Client: The target is a PDZ domain-containing protein from an Acidobacteriota bacterium.

Target sequence: MFHNLSRTIVVAALLAGAAAVHADDPKCSASARECEQRIRQMLSGRRFLGVTIEEQRPGGLVVKAITAKSPAERYGLKEGDRLIALNGRSLTQASAKEFKQILAGARADGKLWLIIWRRGAYRRVDAQLEPYTKEQIDKIIAAHLAESHTTTAGAQ

Starting antibody Fv: VH: EVQLVQSGAEVKKPGESLKISCQAFGYTFTDYFIEWIRQMPGQGLEWIGLIDPKTSFTNYNENFKGQATLSADKSSSTAYLQWSSLKASDTAMYFCARTDDDDEYGGPLIYWGQGTMVTVSS VL: DVVMTQTPLSLPVTPGEPASISCTSGQSSLDSDEDTSLHWYLQKPGQSPKLLIYKVSNRASGVPDRFSGSGSGTDFTLKISRVEAEDVGVYFCSQPRPNLSTFGQGTKLEIK

Here is the predicted structure of the unmutated complex.
């Protein structure tokens, strides 16, 4: 008997030594201002790709969504793309965690050679990790505060 | 003109290894995958696998994992198929091939090498 | 687990008559029928295979318009409106997949 279990995980490409705030963290006890400052500091100068990926059963990673104005959008990734390889490393059996680790260990110049499966063929997507814009950071902070800081959300 | 030129026919004994080449001309070698297909005498086509010369990504037919090894040499624009411990049942014509679209790999195979006949007999 | 089944396996044809070859996939190729990646190849005697039809219905460069392809889902057809002597050979359908490309068994077209 087979179980199809899909997990949706937002993947932001972070360079070495950086950790994103996880959506499944316990409710944050810090003030909204403190969390905003921490998130802004963590994301400052970091680079990302801008995909939401979903794990497929019996295996594989599929692009569920593309972040607007992100490197993923600009370099031609699309919803429904199956991720096959990144910089020569196979993703066909990879978890979303492994994908994030491979992405975080990407070349120092931020270049990515991604191979995807789309409409019956492999396609190469040559992409560049890019810094977050202020607008993107603001959206991430707003989403975190709305989800994790209910006492501070009452003041808005 | 796009052209794939394969090494010549080989006669082998069981247990020997095989290395055949596919040299690419008329295009940027690292822009396209190379796929390998074999055809046993009087039979149909059987996909072996593919290689991306740019990244060395490979993908194999499960039936040939552990036997077939694909590689590429960027400096000579040449792809290789290696086969360990040949059996008589590996007697076949071996083809390399590639698509036309540098944005669409693993799709329709437009350019085919001339084939390399490999005969494995005692 | 995908098997491409071609019928017939042997196809003797009188010159000038039409011919039809069927290809059935054991599994639909993609999420969208509009993006079906089924291809047809012709291997003439002593030659490498040549692409004939790609993505169900598109003729490759230099292929005469007497060749046409159609189909959707799991069932596909190659038609030759008037068979000519140079059409002799083995016809293969193919459906690439992320970890395995498969070919049909082949249909040998011969002149009666």
């Amino acid at each position: 008997m087979f179980h199809n279990l899909s997990r949706t995980i937002v993947v932001a490409a972070l360079l070495a030594g950086a950790a994103a705030v996880h959506a499944d963290d316990p409710k944050c006890s810090a003030s909204a201002r403190e969390c905003e400052q921490r998130i802004r500091q963590m994301l400052s100068g970091r680079r990302f790709l801008g995909v939401t990926i979903e794990e497929q059963r019996p295996g594989g990673l599929v692009v569920k969504a593309i972040t607007a104005k992100s490197p993923a959008e600009r370099y031609g990734l699309k919803e429904g793309d199956r991720l096959i390889a990144l910089n020569g490393r196979s993703l066909t059996q990879a978890s979303a965690k492994e994908f994030k680790q491979i992405l975080a260990g990407a070349r120092a110049d931020g270049k990515l050679w991604l191979i995807i499966w789309r409409r019956g063929a492999y396609r190469r997507v040559d992409a560049q990790l890019e810094p977050y814009t202020k607008e993107q950071i603001d959206k991430i902070i707003a989403a975190h505060l709305a989800e994790s800081h209910t006492t501070t959300a009452g003041a808005q | 003109e796009v052209q794939l030129v394969q090494s010549g026919a080989e006669v082998k004994k069981p247990g020997e290894s095989l290395k055949i080449s596919c040299q690419a001309f008329g295009y940027t070698f690292t822009d396209y995958f190379i796929e390998w297909i074999r055809q046993m005498p009087g039979q149909g086509l059987e996909w072996i696998g593919l290689i991306d010369p740019k990244t060395s990504f490979t993908n194999y037919n499960e039936n040939f994992k552990g036997q077939a090894t694909l590689s590429a040499d960027k400096s000579s624009s040449t792809a290789y198929l290696q086969w360990s411990s040949l059996k008589a049942s590996d007697t076949a014509m071996y083809f390399c091939a590639r698509t036309d679209d540098d944005d669409e790999y693993g799709g329709p195979l437009i350019y085919w090498g001339q084939g390399t006949m490999v005969t494995v007999s005692s | 687990d995908v098997v491409m089944t071609q019928t017939p396996l042997s196809l003797p044809v009188t010159p000038g008559e039409p011919a039809s070859i069927s290809c059935t996939s054991g599994q639909s190729s993609l999420d969208s029928d509009e993006d079906t990646s089924l291809h047809w190849y012709l291997q003439k005697p002593g030659q490498s295979p040549k692409l004939l039809i790609y993505k169900v219905s598109n003729r490759a460069s230099g292929v005469p318009d007497r060749f046409s392809g159609s189909g959707s889902g799991t069932d596909f057809t190659l038609k030759i409106s008037r068979v000519e002597a140079e059409d002799v050979g083995v016809y293969f359908c193919s459906q690439p997949r992320p970890n395995l490309s498969t070919f049909g068994q082949g249909t040998k077209l011969e002149i009666k």

Consultant: Every structure and binding effect discussed here is predicted rather than measured.

Client: Numbering each chain sequentially, the first step is heavy-chain K54F, in CDR-H2. What happens?

Consultant: It is predicted to strengthen binding and becomes the baseline. Lys54 forms a salt bridge with target Asp126 but sits beside the positively charged target Arg124. Phenylalanine gives up the bridge and rests against target Trp113 and Arg124. Relief of charge repulsion, with added aromatic packing, probably outweighs the loss.

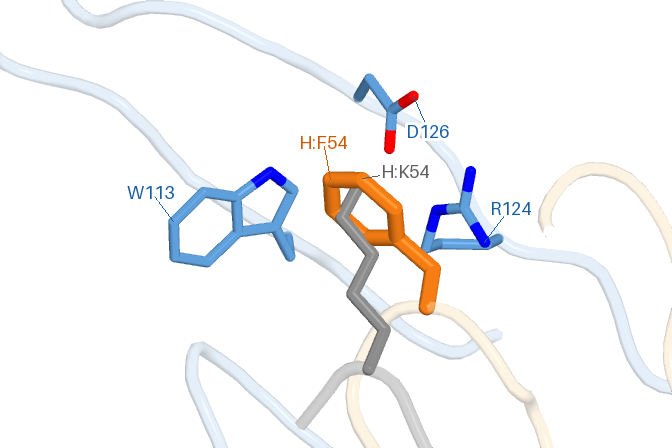
Heavy-chain K54F, with the old side chain gray, the new one orange, and target Trp113, Arg124 and Asp126 blue. In every panel, a dashed line is a polar contact in that particular model; only those that persist from model to model count as bonds in the text.

Client: What about heavy-chain G107H, in CDR-H3?

Consultant: It ranks about level, so glycine stays. Gly107 grazes target Gly120 and Ala121, while histidine lies against Ala121 and Arg123 and hydrogen-bonds to the latter. The added contacts bring no clear benefit.

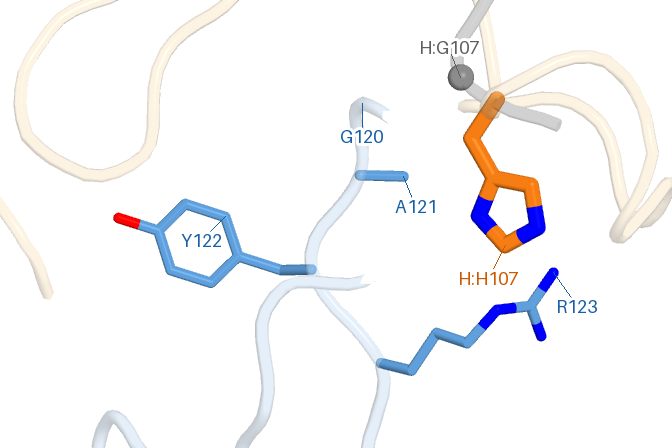
Heavy-chain G107H beside target Gly120, Ala121 and Arg123.

Client: And heavy-chain F57H, in CDR-H2?

Consultant: That ranks far lower. Phe57 covers a largely hydrophobic patch formed by target Ile84, Ala85, Ile115 and Tyr122. With histidine, the antibody cannot be placed reliably. A smaller, more polar ring probably suits this patch poorly.

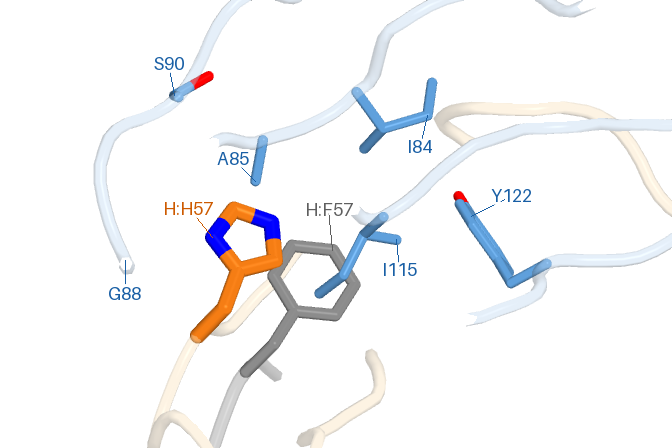
Heavy-chain F57H with target Ile84, Ala85, Ile115 and Tyr122.

Client: How does heavy-chain F57W fare?

Consultant: This swap is predicted to strengthen binding and joins K54F in the baseline. Tryptophan meets the same target residues as phenylalanine, so its broader ring may simply cover them better.

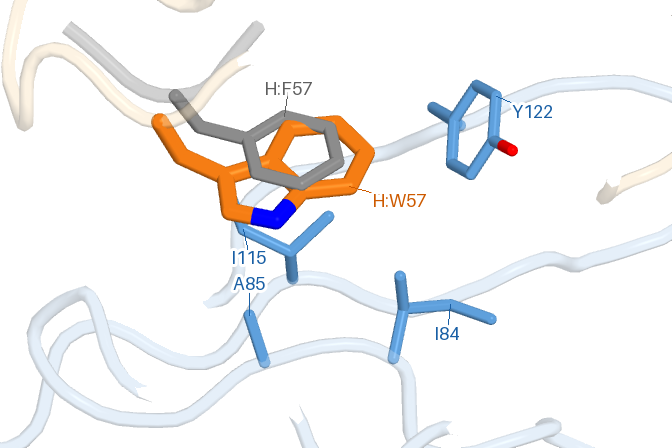
Heavy-chain F57W with target Ile84, Ala85, Ile115 and Tyr122.

Client: What does light-chain P96I do in CDR-L3?

Consultant: It ranks lower. Both residues contact target Trp117, but the pose moves: heavy-chain Trp57 gains target Gly88 and Ser90, while heavy-chain Thr55 loses target Trp113. Proline's rigidity may hold the loop in a favorable shape.

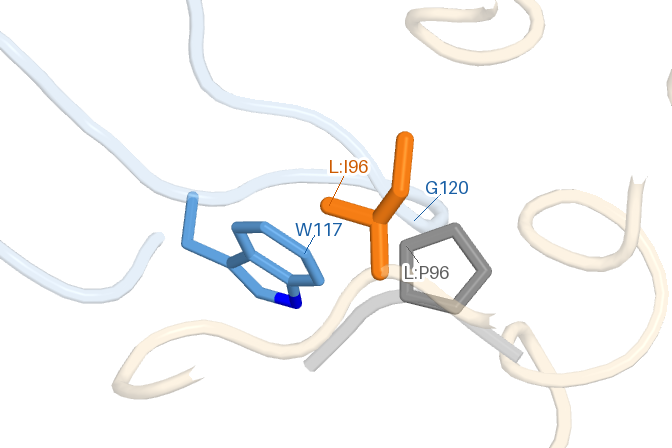
Light-chain P96I near target Trp117 and Gly120.

Client: Suppose we combine heavy-chain F33G in CDR-H1, heavy-chain D52N in CDR-H2 and light-chain R97L in CDR-L3?

Consultant: Predicted binding weakens sharply, and no dependable pose emerges. In the baseline, Phe33 lies against target Ile115, Tyr122 and Arg123, Asp52 makes a salt bridge with target Arg124, and Arg97 brushes target Trp117 and Tyr122. Losing the ring and the bridge could both hurt, but this step cannot separate the swaps.

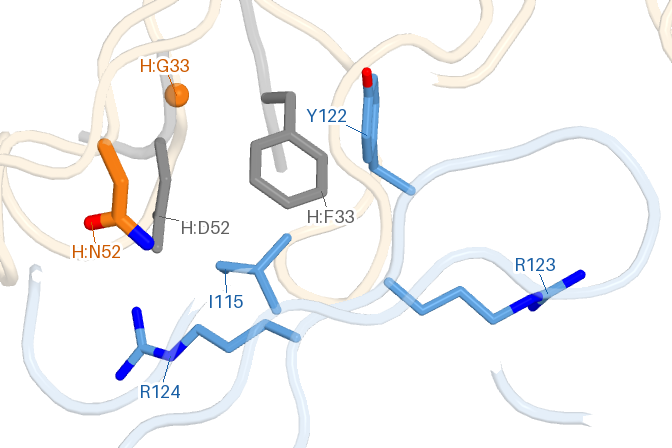
Heavy-chain F33G and D52N with target Ile115, Tyr122, Arg123 and Arg124.

Client: How about heavy-chain W57M, heavy-chain E104N in CDR-H3, and light-chain P96L?

Consultant: Together they rank lower. Met57 keeps target Ile115 but trades Ile84, Ala85 and Tyr122 for Asn87, Gly88, Trp113 and Leu114. Heavy-chain Asn104 skims target Arg123, where glutamate has no lasting contact, and light-chain Leu96 retains target Trp117. Leaving the hydrophobic patch may contribute, though no swap is isolated here.

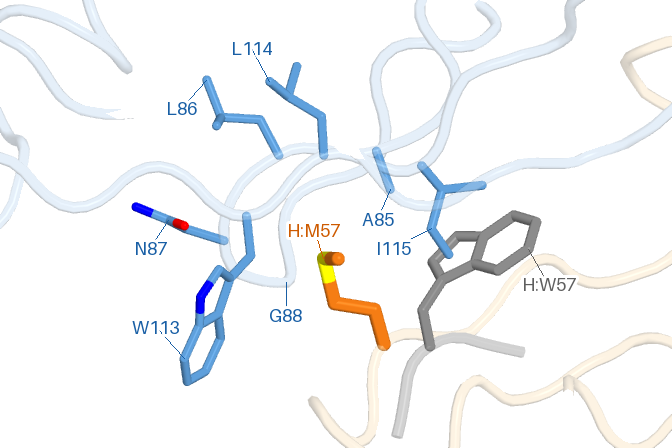
Heavy-chain W57M among target Asn87, Gly88, Trp113, Leu114 and Ile115.

Client: What comes of heavy-chain F33Y alone?

Consultant: It is predicted to weaken binding greatly. Tyrosine adds only a hydroxyl, yet the bound arrangement becomes uncertain. Phenylalanine's place against target Ile115, Tyr122 and Arg123 may offer that group neither room nor a partner.

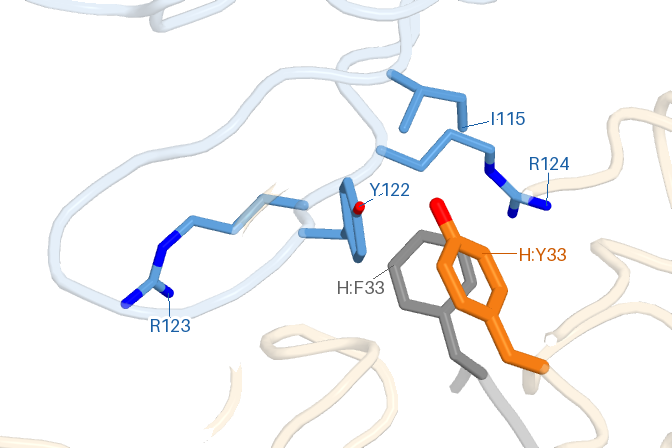
Heavy-chain F33Y with target Ile115, Tyr122, Arg123 and Arg124.

Client: And light-chain R97M?

Consultant: It ranks below the baseline. Arginine only brushes target Trp117 and Tyr122, and methionine keeps a faint touch on Trp117. Such marginal contacts do not explain the drop.

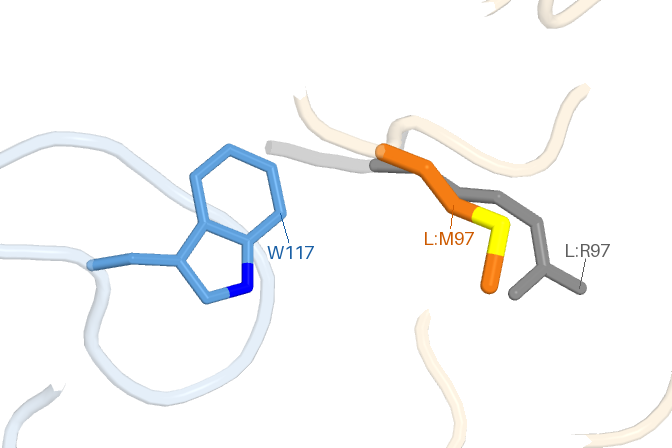
Light-chain R97M near target Trp117.

Client: What if heavy-chain L50F in CDR-H2 and D102E in CDR-H3 accompany light-chain P98L in CDR-L3?

Consultant: That step ranks far lower. Heavy-chain position 50 still meets target Tyr122, while position 102 loses a glancing contact with target Arg123. Light-chain Leu98 keeps target Trp117 and adds Arg82 and Ile84, but lacks proline's backbone hydrogen bond to Tyr122. Heavy-chain Trp57 also loses that tyrosine, so disruption around it is a plausible cause, though not traceable to one swap.

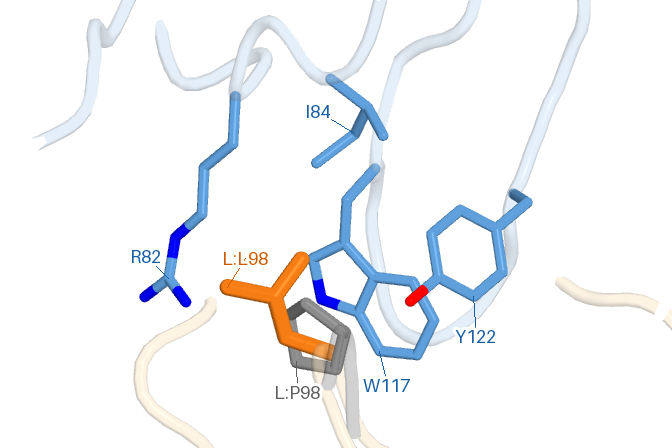
Light-chain P98L with target Arg82, Ile84, Trp117 and Tyr122.

Client: Where does heavy-chain E104P land?

Consultant: It is predicted to weaken binding. Neither residue holds a steady contact with the target, so the effect may come through loop shape or lost negative charge. Elsewhere, heavy-chain Thr55 loses target Trp113, while heavy-chain Trp57 and Tyr105 gain contacts.

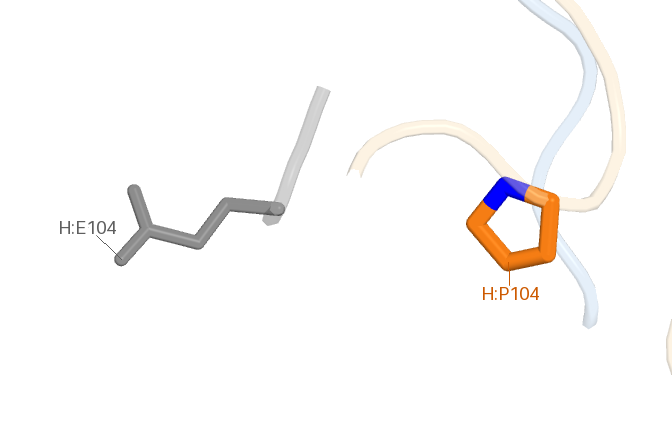
Heavy-chain E104P, with the old binder laid onto the new pose.

Client: And heavy-chain E104W?

Consultant: It ranks far lower, although tryptophan reaches target Arg118, Ala121 and Arg123. The new contacts do not account for that. Every replacement tried here removes an acid, which may matter near this arginine-rich surface.

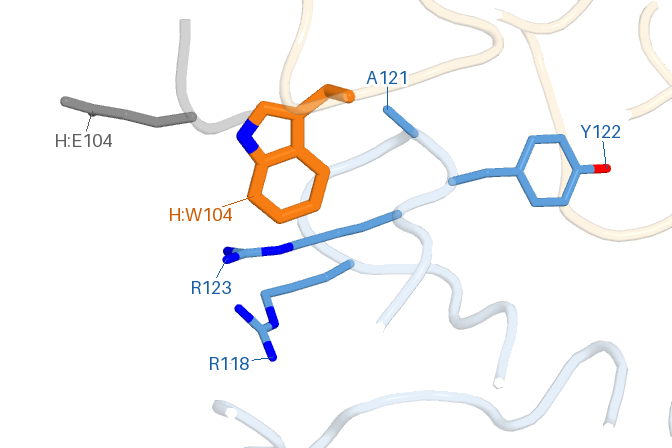
Heavy-chain E104W near target Arg118, Ala121 and Arg123, with the old binder laid onto the new pose.

Client: What does light-chain P96L do by itself?

Consultant: Predicted binding weakens. Leucine keeps target Trp117 and adds Tyr122, but heavy-chain Trp57 and Thr55 change contacts just as they do with P96I. That again suggests a structural role for proline.

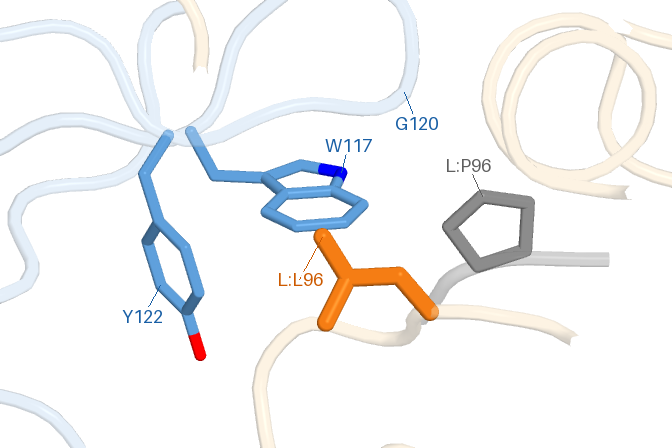
Light-chain P96L beside target Trp117, Gly120 and Tyr122.

Client: How does light-chain R97Q compare?

Consultant: It ranks lower, with the same faint contacts to target Trp117 and Tyr122. Since methionine also falls short, arginine may support the antibody's own loop, but the contacts leave this unexplained.

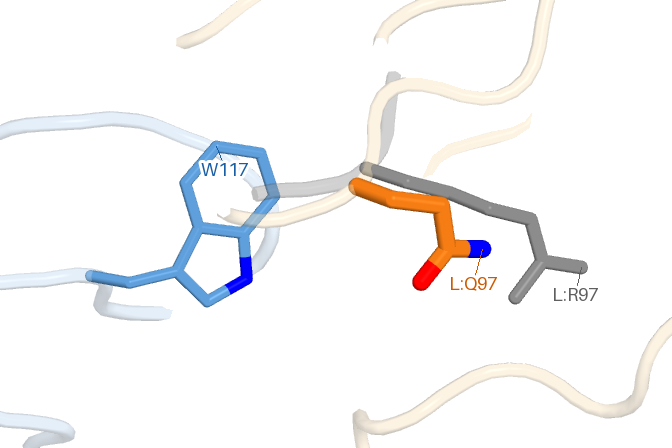
Light-chain R97Q near target Trp117.

Client: What about heavy-chain T30G in CDR-H1, with light-chain D35W in CDR-L1 and light-chain P96K?

Consultant: The combination is predicted to weaken binding. Gly30 preserves the backbone hydrogen bond to target Arg124, and Lys96 still meets target Trp117. Where Asp35 grazes target Arg119, tryptophan contacts target Val62 and Arg82 and makes a backbone hydrogen bond with Trp117. Losing light-chain Pro96 is a reasonable suspect, given the single swaps there, but the others may contribute.

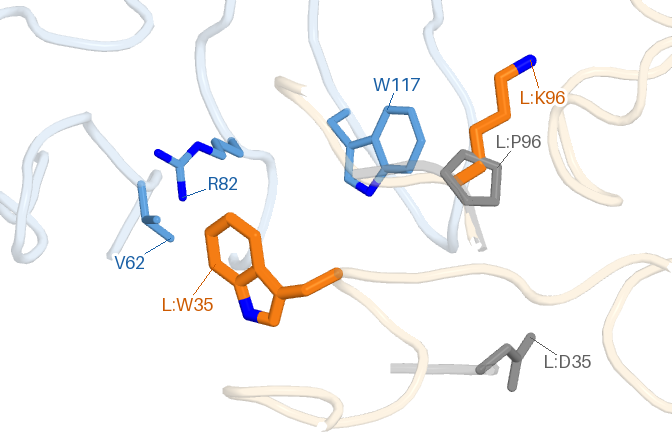
Light-chain D35W and P96K near target Val62, Arg82 and Trp117, with the old binder laid onto the new pose.

Client: And heavy-chain F54E, heavy-chain P108T in CDR-H3, and light-chain S37Y in CDR-L1?

Consultant: This step ranks higher and becomes the baseline. Tyr37 settles against target Arg119 and Gly120, which serine hardly reaches. Glu54 gives up target Trp113 but stays against Arg124, where negative charge should be welcome. Position 108 has no stable target contact either way. Heavy-chain Asp52 and Asp101 gain packing on target Arg124 and Arg123 respectively, while heavy-chain Phe33 loses target Ile115. The credit belongs to the swaps as a group.

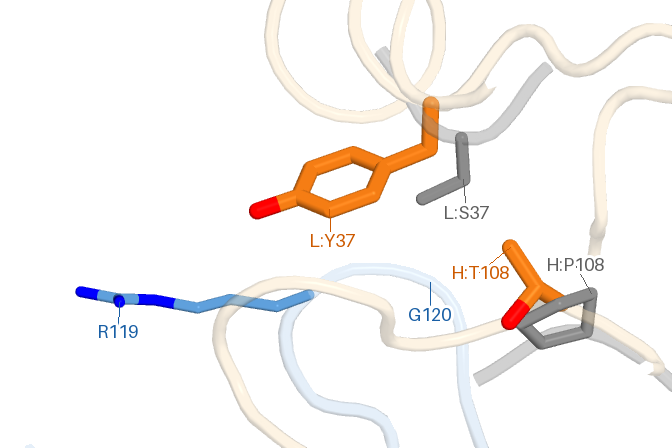
Light-chain S37Y and heavy-chain P108T with target Arg119 and Gly120.

Client: Which design is best overall?

Consultant: That one, which ranks far above the start and has a confidently predicted interface. Relative to the start, it carries heavy-chain K54E, F57W and P108T, plus light-chain S37Y.

Final design: VH: EVQLVQSGAEVKKPGESLKISCQAFGYTFTDYFIEWIRQMPGQGLEWIGLIDPETSWTNYNENFKGQATLSADKSSSTAYLQWSSLKASDTAMYFCARTDDDDEYGGTLIYWGQGTMVTVSS VL: DVVMTQTPLSLPVTPGEPASISCTSGQSSLDSDEDTYLHWYLQKPGQSPKLLIYKVSNRASGVPDRFSGSGSGTDFTLKISRVEAEDVGVYFCSQPRPNLSTFGQGTKLEIK

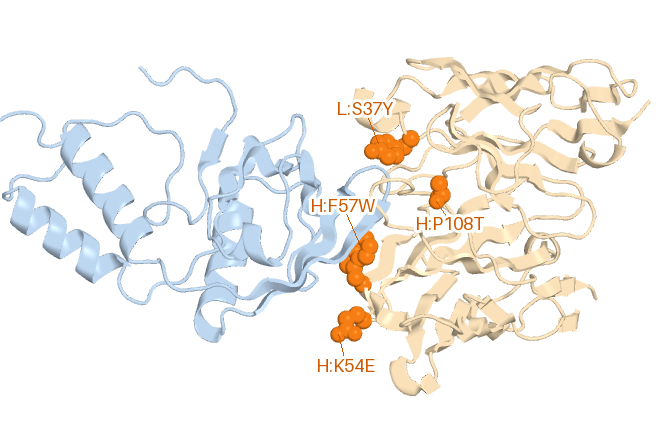
The whole final complex, with the target pale blue, the binder pale orange and the changed side chains as orange spheres.

Client: So what does this target want from a binder?

Consultant: The predictions favor hydrophobic cover for its strands. That means a large aromatic at heavy-chain 57, over target Ile84, Ala85, Trp113 and Ile115, with heavy-chain Phe33 and Leu50 against target Tyr122 and heavy-chain Asn59 hydrogen-bonding to it. Light-chain Pro96 and Pro98 suit target Trp117.

Around the target's basic residues, they favor acids: heavy-chain Asp52 by target Arg124, and heavy-chain Asp103 bridging to target Lys78, Arg119 and Arg123. Heavy-chain 54 does better with phenylalanine than lysine, and takes glutamate in the best combination, alongside light-chain Tyr37.

They disfavor histidine at heavy-chain 57, tyrosine at heavy-chain 33, and the replacements tried for light-chain Pro96, light-chain Arg97 and heavy-chain Glu104, even though the last two scarcely touch the target. Extra contacts alone are a poor guide to stronger predicted binding.